Designing a minibinder against a Cytophagales DinB family protein

The starting design is a 94-residue minibinder that lays its first two helices across a mostly helical face of its target, a DinB family protein from Cytophagales. All structures and binding outcomes here come from computation, not measurement.

Target sequence: MRLQQTSAHLLNQLTAVIVQLSPREYAQPLDLLMGSSVGKHLRHIIEFYALLLTAYQTGHINYDRRIRQAALENSPQEAMKAMQQMAVQLVLCPEDRLLDLEASYSPDGTPDVAILTTFYRELLYNIEHAIHHSAIIRIGLEAIFPHVELPVHFGVAHATVQHQKSQPVNRIEKPVFAH

Starting design: QKVLTPDQQEQVDIIVEEIEEEESPDLLINFAITVLGFIIHKYPGLSDEVIEEIADRFLKYAPDYDKEELLRKAREAGEEYRKEAERGNRAFNF

This is the structural model for those sequences.
Amino acid sequence: MRLQQTSAHLLNQLTAVIVQLSPREYAQPLDLLMGSSVGKHLRHIIEFYALLLTAYQTGHINYDRRIRQAALENSPQEAMKAMQQMAVQLVLCPEDRLLDLEASYSPDGTPDVAILTTFYRELLYNIEHAIHHSAIIRIGLEAIFPHVELPVHFGVAHATVQHQKSQPVNRIEKPVFAH
Amino acid sequence: QKVLTPDQQEQVDIIVEEIEEEESPDLLINFAITVLGFIIHKYPGLSDEVIEEIADRFLKYAPDYDKEELLRKAREAGEEYRKEAERGNRAFNF
Repeated sequence: MRLQQTSAHLLNQLTAVIVQLSPREYAQPLDLLMGSSVGKHLRHIIEFYALLLTAYQTGHINYDRRIRQAALENSPQEAMKAMQQMAVQLVLCPEDRLLDLEASYSPDGTPDVAILTTFYRELLYNIEHAIHHSAIIRIGLEAIFPHVELPVHFGVAHATVQHQKSQPVNRIEKPVFAH
Repeated sequence: QKVLTPDQQEQVDIIVEEIEEEESPDLLINFAITVLGFIIHKYPGLSDEVIEEIADRFLKYAPDYDKEELLRKAREAGEEYRKEAERGNRAFNF
């Protein structure tokens, strides 16, 4: 159950961060993020986890076939609700399962790759995916919304944290620890 | 079932422990409503005593929040999750 706990922890950290934003700040396009908003990144994280939770029951997943919900991008309260629900649902799904993963590399969206994967392998993928998006939004949050209080390792991969702990204090400070 | 099995209690303990360090009472209460709602949905025969005991664990960290209101909102959330499962949302199908 360690991957479910890690996912729940990441989703709860994201909740604690985004509820400090007004709906305007949450949906605001940021130049530092190539015109994307914090809300767009949160919607992407939520939709990927939602697909995986459905796949736990169906045995099939295709990340290219998500339904985009504007409320998740525009409302920190709707995103919070979704993330808190998924954090609980993930812990309630303790067993690994075989999944069929479909992907499309063709322009028409027809699936042209199908591989066997597992729920735990996809949980690991979703953890790294959520960390990646958290790292992106951390850049925008620190630069544009300095009132937001961030957890110390928010948006930092485990390997990067271990490397930084082993470095001299006077080494180049990485942006992911800038407060 | 009227009581949780040891494995089910472990799942509840993991969920509760994740939020016990939350400093925001509003976030804690929203999470508590969600946890209790899913427990009610997943274990519909669970005794009121077990549900209330779990509620008391959360209210230890938010003692000013009304227990009756928490339980009312939790039952409402559980009904919402049951309706999602009936609508074919497989993520709510436990």

Binder helix 1 sits against target M1, Q5, H9, N12 and V91. Helix 2 touches target A16 and V19 and runs along the stretch from Q84 to L92. Helix 4 reaches target K81 and Q85, and the binder's C-terminal loop lies against target L53, Q57, T58, Q89 and L92.

1. What does F31Y+E80I do, given that binder F31 rests on target Q84 and V88 and binder E80 forms a salt bridge with target K81? The candidate is predicted to bind far more weakly than the start, and no reliable pose emerges. Burying a hydroxyl or losing the charge pair could be responsible, but the two effects cannot be separated here.

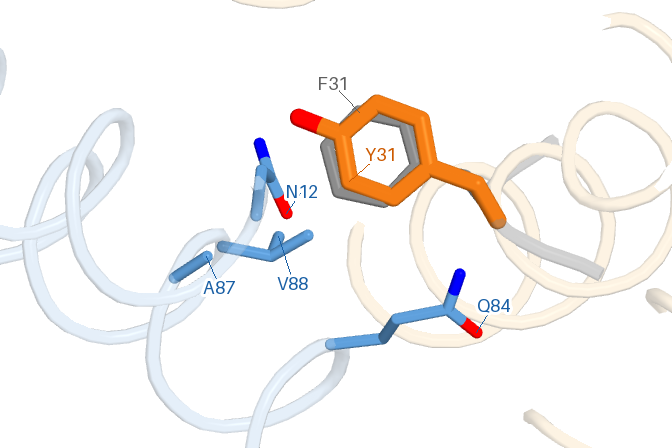
F31Y is laid onto the earlier pose near target N12, Q84, A87 and V88, with the old side chain gray, the new one orange and target residues blue. The close-ups each come from a single predicted structure, whose polar contacts are dashed; only those that persist from model to model count as bonds in the text.

2. Binder K2 has no steady target contact, while A91 touches target L53 and makes a backbone hydrogen bond to Q89. How does K2D+A91Q fare? It brings a large predicted loss, leaving the binder's placement uncertain. Glutamine may be too big for the alanine's space, though the charge reversal could also contribute.

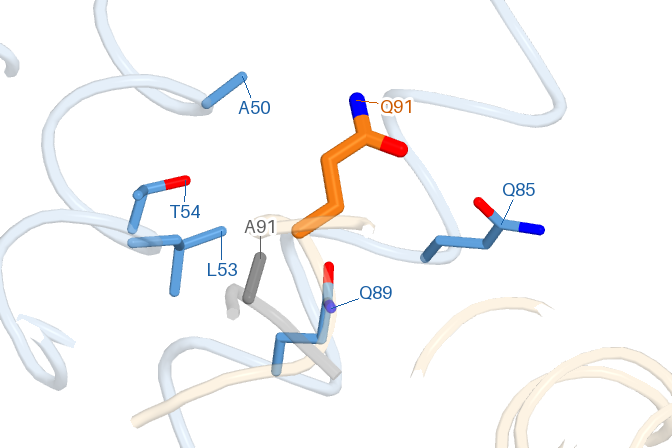
A91Q is overlaid on the earlier pose beside target L53, T54, Q85 and Q89.

3. What follows from K42M+F92I, where binder K42 hydrogen-bonds to the backbone of target L92 and binder F92 grazes target Q85 and Q89? The modelled interaction gets much weaker. The binder shifts, putting M42 against target Y56 and Q57 and I92 near target R65, while helix 1 trades some contacts for others. Methionine cannot donate lysine's hydrogen bond, which may have helped set the pose.

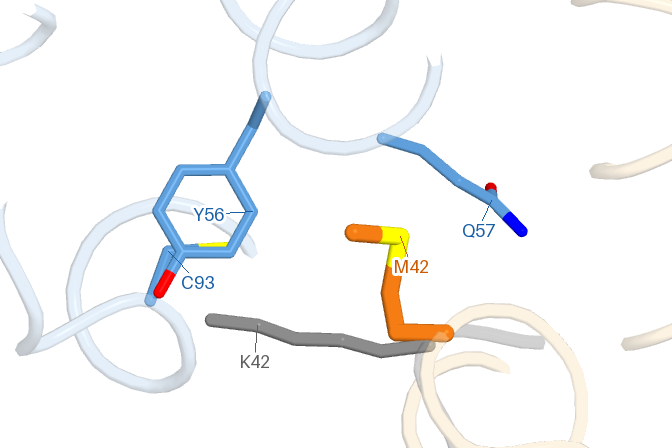
K42M appears with target Y56, Q57 and C93, the old binder laid onto the new pose.

4. In the binder's C-terminal loop, R90 lies against target Q57 and T58. What is the effect of R90P? This candidate is predicted to bind more tightly and becomes the best design so far. Proline keeps both contacts and adds target T54, and binder L27 now reaches target M80. The ring probably steadies the loop in a shape that suits this surface.

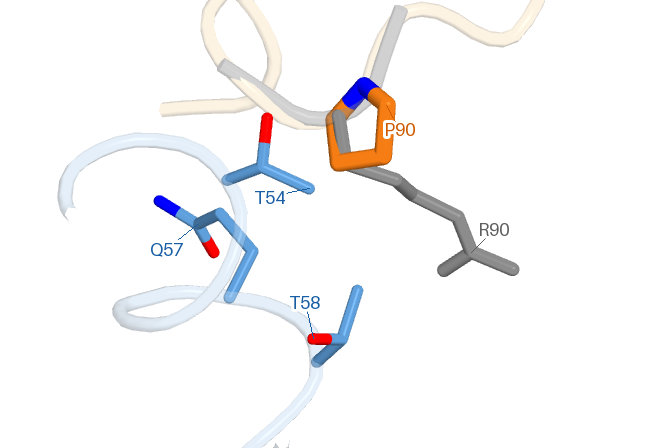
R90P is shown with target T54, Q57 and T58.

5. Does S24N matter, at a binder loop position with no lasting target contact? The result is a predicted gain, and the change is carried forward with R90P. N24 only brushes target V19, so the contacts do little to explain the improvement.

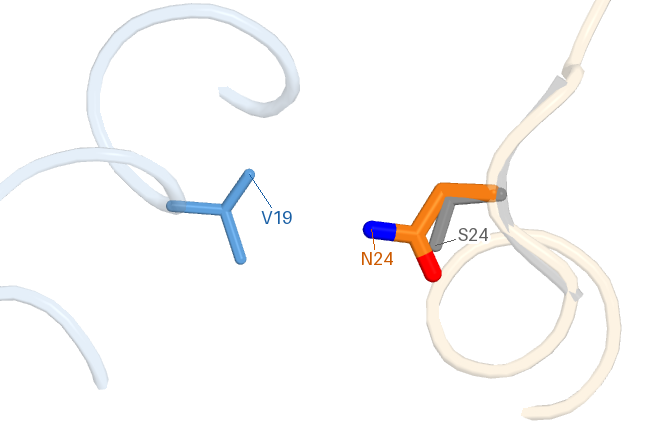
S24N is shown beside target V19.

6. Binder F92 makes only glancing contact with target Q85 and Q89. What comes of F92Y? The change is predicted to be neutral and is not kept. Tyrosine hydrogen-bonds to target Q85, and binder Y81 settles against that same residue. The new bond may merely replace one with water.

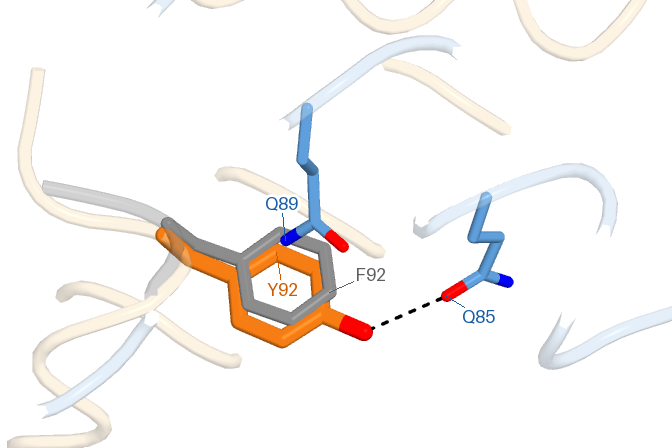
F92Y is shown with target Q85 and Q89.

7. What happens with K42D, when the binder's lysine both leans on target L92 and bonds to its backbone? Predicted binding is far weaker than for the best design so far, with no dependable pose. Aspartate is short, negative and unable to donate a hydrogen bond to a backbone carbonyl. Together with the methionine candidate, this suggests that the site needs a donor with reach.

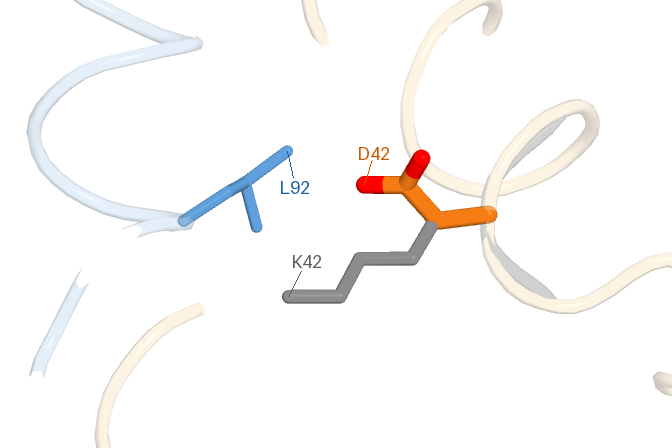
K42D is placed on the earlier pose next to target L92.

8. Binder L27, in helix 2, nestles against target T15, A16 and V19 and makes a backbone hydrogen bond to Q84. How does L27Y compare? It is predicted to be strongly deleterious. Tyrosine touches target T15 and Q84 and bonds to the backbone of N12, but gives up A16 and V19, while binder F38 loses target L92. The ring seems too bulky for this small nonpolar patch.

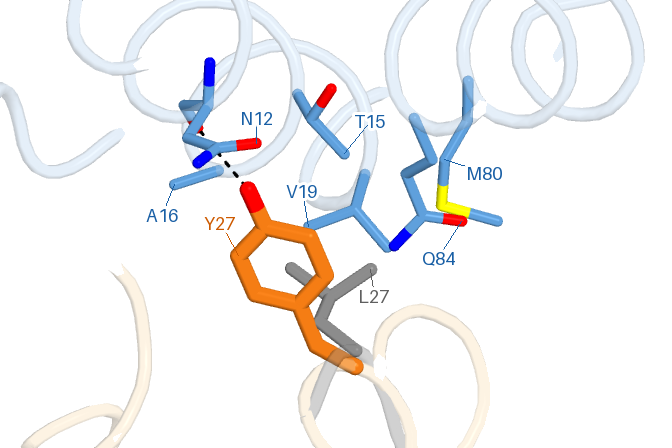
L27Y is shown among target N12, T15, A16, V19, M80 and Q84.

9. What about I14A+F92Y, with binder I14 covering target M1, Q5 and V91, and binder F92 skimming target Q85 and Q89? Modelled binding stays about the same, and neither change is retained. A14 keeps only target Q5, while binder Y92 and Y81 again engage target Q85. Since F92Y alone is predicted to be neutral, the bulk of I14 appears dispensable.

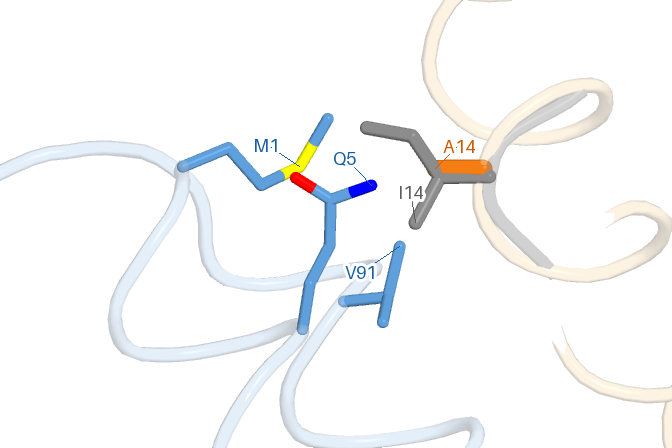
I14A is shown with target M1, Q5 and V91.

10. Binder F31 sits on target Q84 and V88, and binder E80 pairs with target K81. Where does F31Y+E80D lead? The modelled interaction gets weaker. Y31 keeps the same partners and binder I15 adds target V88 and L92, but the shorter D80 has no steady contact. Both candidates containing F31Y also give up E80, so either the hydroxyl or the missing salt bridge could explain their losses.

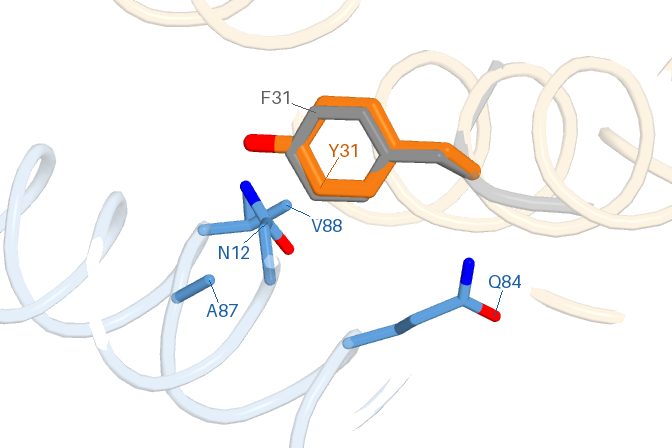
F31Y is shown with target N12, Q84, A87 and V88.

11. What does V35A+N93A do, where binder V35 just reaches target V88 and binder N93 has a backbone hydrogen bond to target Q57? The pair is predicted to be beneficial, and both changes join the best design so far. A35 now fits against target V88 and A93 against target Q57. In helix 1, E10 gains contact with target M1, E18 with A8, and E17 hydrogen-bonds to Q5. Smaller side chains may let the binder sit closer, though neither change can be credited alone.

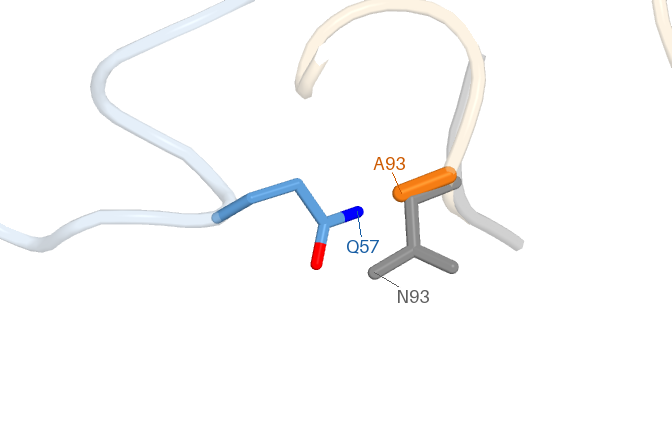
N93A is shown beside target Q57.

12. Binder I15 presses on target V91, whereas binder loop residue E23 has no regular partner. How does I15D+E23N turn out? The predicted loss is large, and the binder cannot be placed with confidence. Putting a charge against nonpolar valine is a plausible cause, but E23N may share the blame.

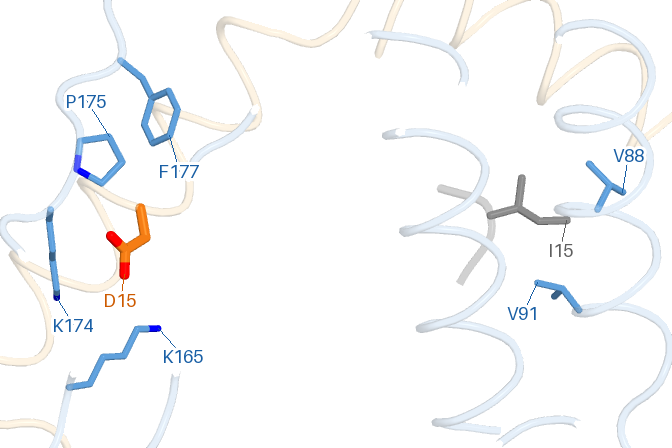
I15D is superimposed on the earlier pose, with target residues including V88 and V91.

13. And I15V, at that same contact with target V91? Predicted binding is essentially unchanged, so isoleucine stays. Valine still touches target V91, although binder E21 loses a hydrogen bond to target H9. A slightly smaller branched hydrophobic residue appears sufficient here.

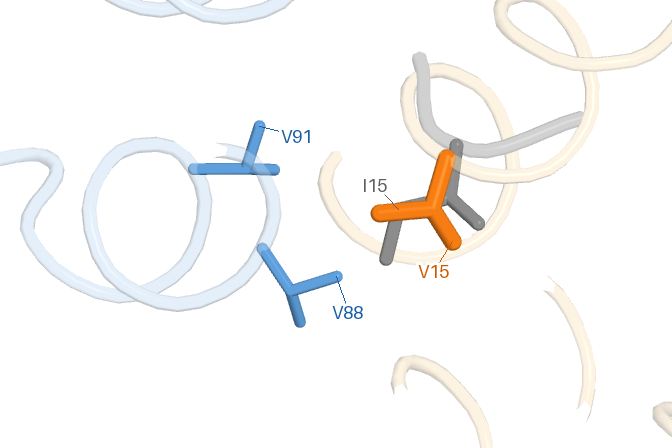
I15V is shown with target V88 and V91.

14. Binder E23 makes no consistent contact with the target, so what does E23M do? The candidate is predicted to bind much more weakly. Methionine finds no steady partner either, yet the pose shifts, and binder E10, Q11 and E17 lose target M1, V91 and Q5, respectively. Direct contacts at position 23 do not explain this; an effect on the loop between the helices is possible.

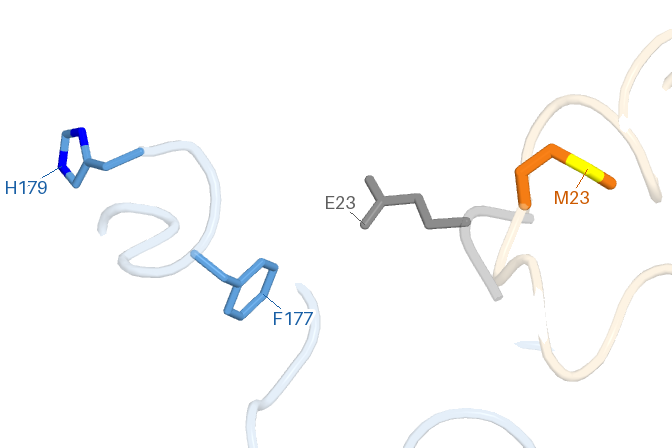
E23M is shown with target F177 and H179.

15. Binder E21, in helix 1, hydrogen-bonds to target H9. What results from E21L? The modelled interaction is about as strong as before, and the change is left out. Leucine only grazes H9, and binder E18 loses target A8, suggesting that these contacts contribute little.

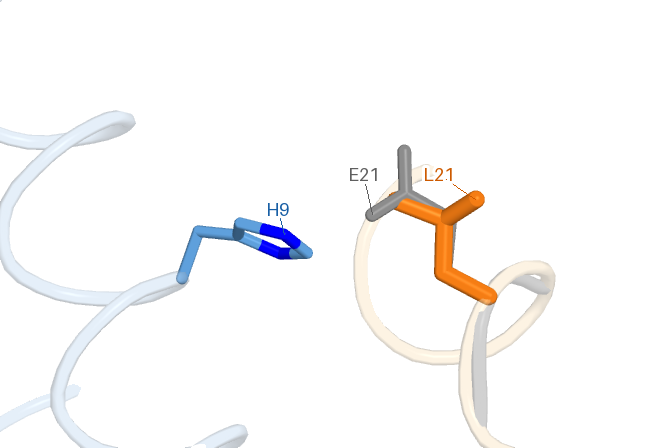
E21L is shown beside target H9.

The best design overall is candidate 11, which carries S24N+V35A+R90P+N93A. It has a confidently modelled interface and is predicted to bind far more tightly than the start.

Final design: QKVLTPDQQEQVDIIVEEIEEEENPDLLINFAITALGFIIHKYPGLSDEVIEEIADRFLKYAPDYDKEELLRKAREAGEEYRKEAERGNPAFAF

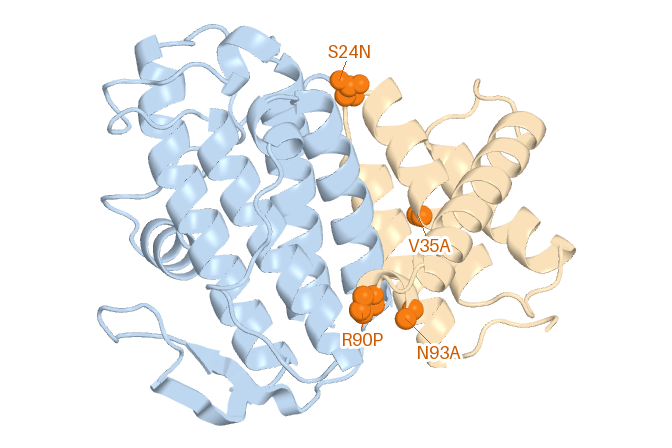
The final complex shows the target in pale blue and the binder in pale orange, with side chains that differ from the start as orange spheres.

The predictions favor a binder whose helix 2 presents nonpolar side chains of fitting size: leucine at 27 for target T15, A16 and V19, and F31, A35 and F38 around target V88. Binder position 42 appears to need a long hydrogen-bond donor, such as lysine, for the backbone of target L92. On helix 1, isoleucine or valine at 15 suits target V91, while positions 14 and 21 tolerate the replacements tried.

In the binder's C-terminal loop, the models favor proline at 90 and alanines at 91 and 93, lying against target L53, T54, Q57 and T58, although the evidence for the alanines comes from paired changes. They also favor asparagine at 24 and keeping glutamate at 23, despite little direct contact, and, less certainly, glutamate at 80.

The predictions argue against aspartate at binder position 42, a bulky ring at 27 and methionine at 23, and more tentatively against a charge at 15, a hydroxyl at 31 or a larger residue at 91. An added hydrogen bond, like that from binder Y92, need not bring any predicted gain.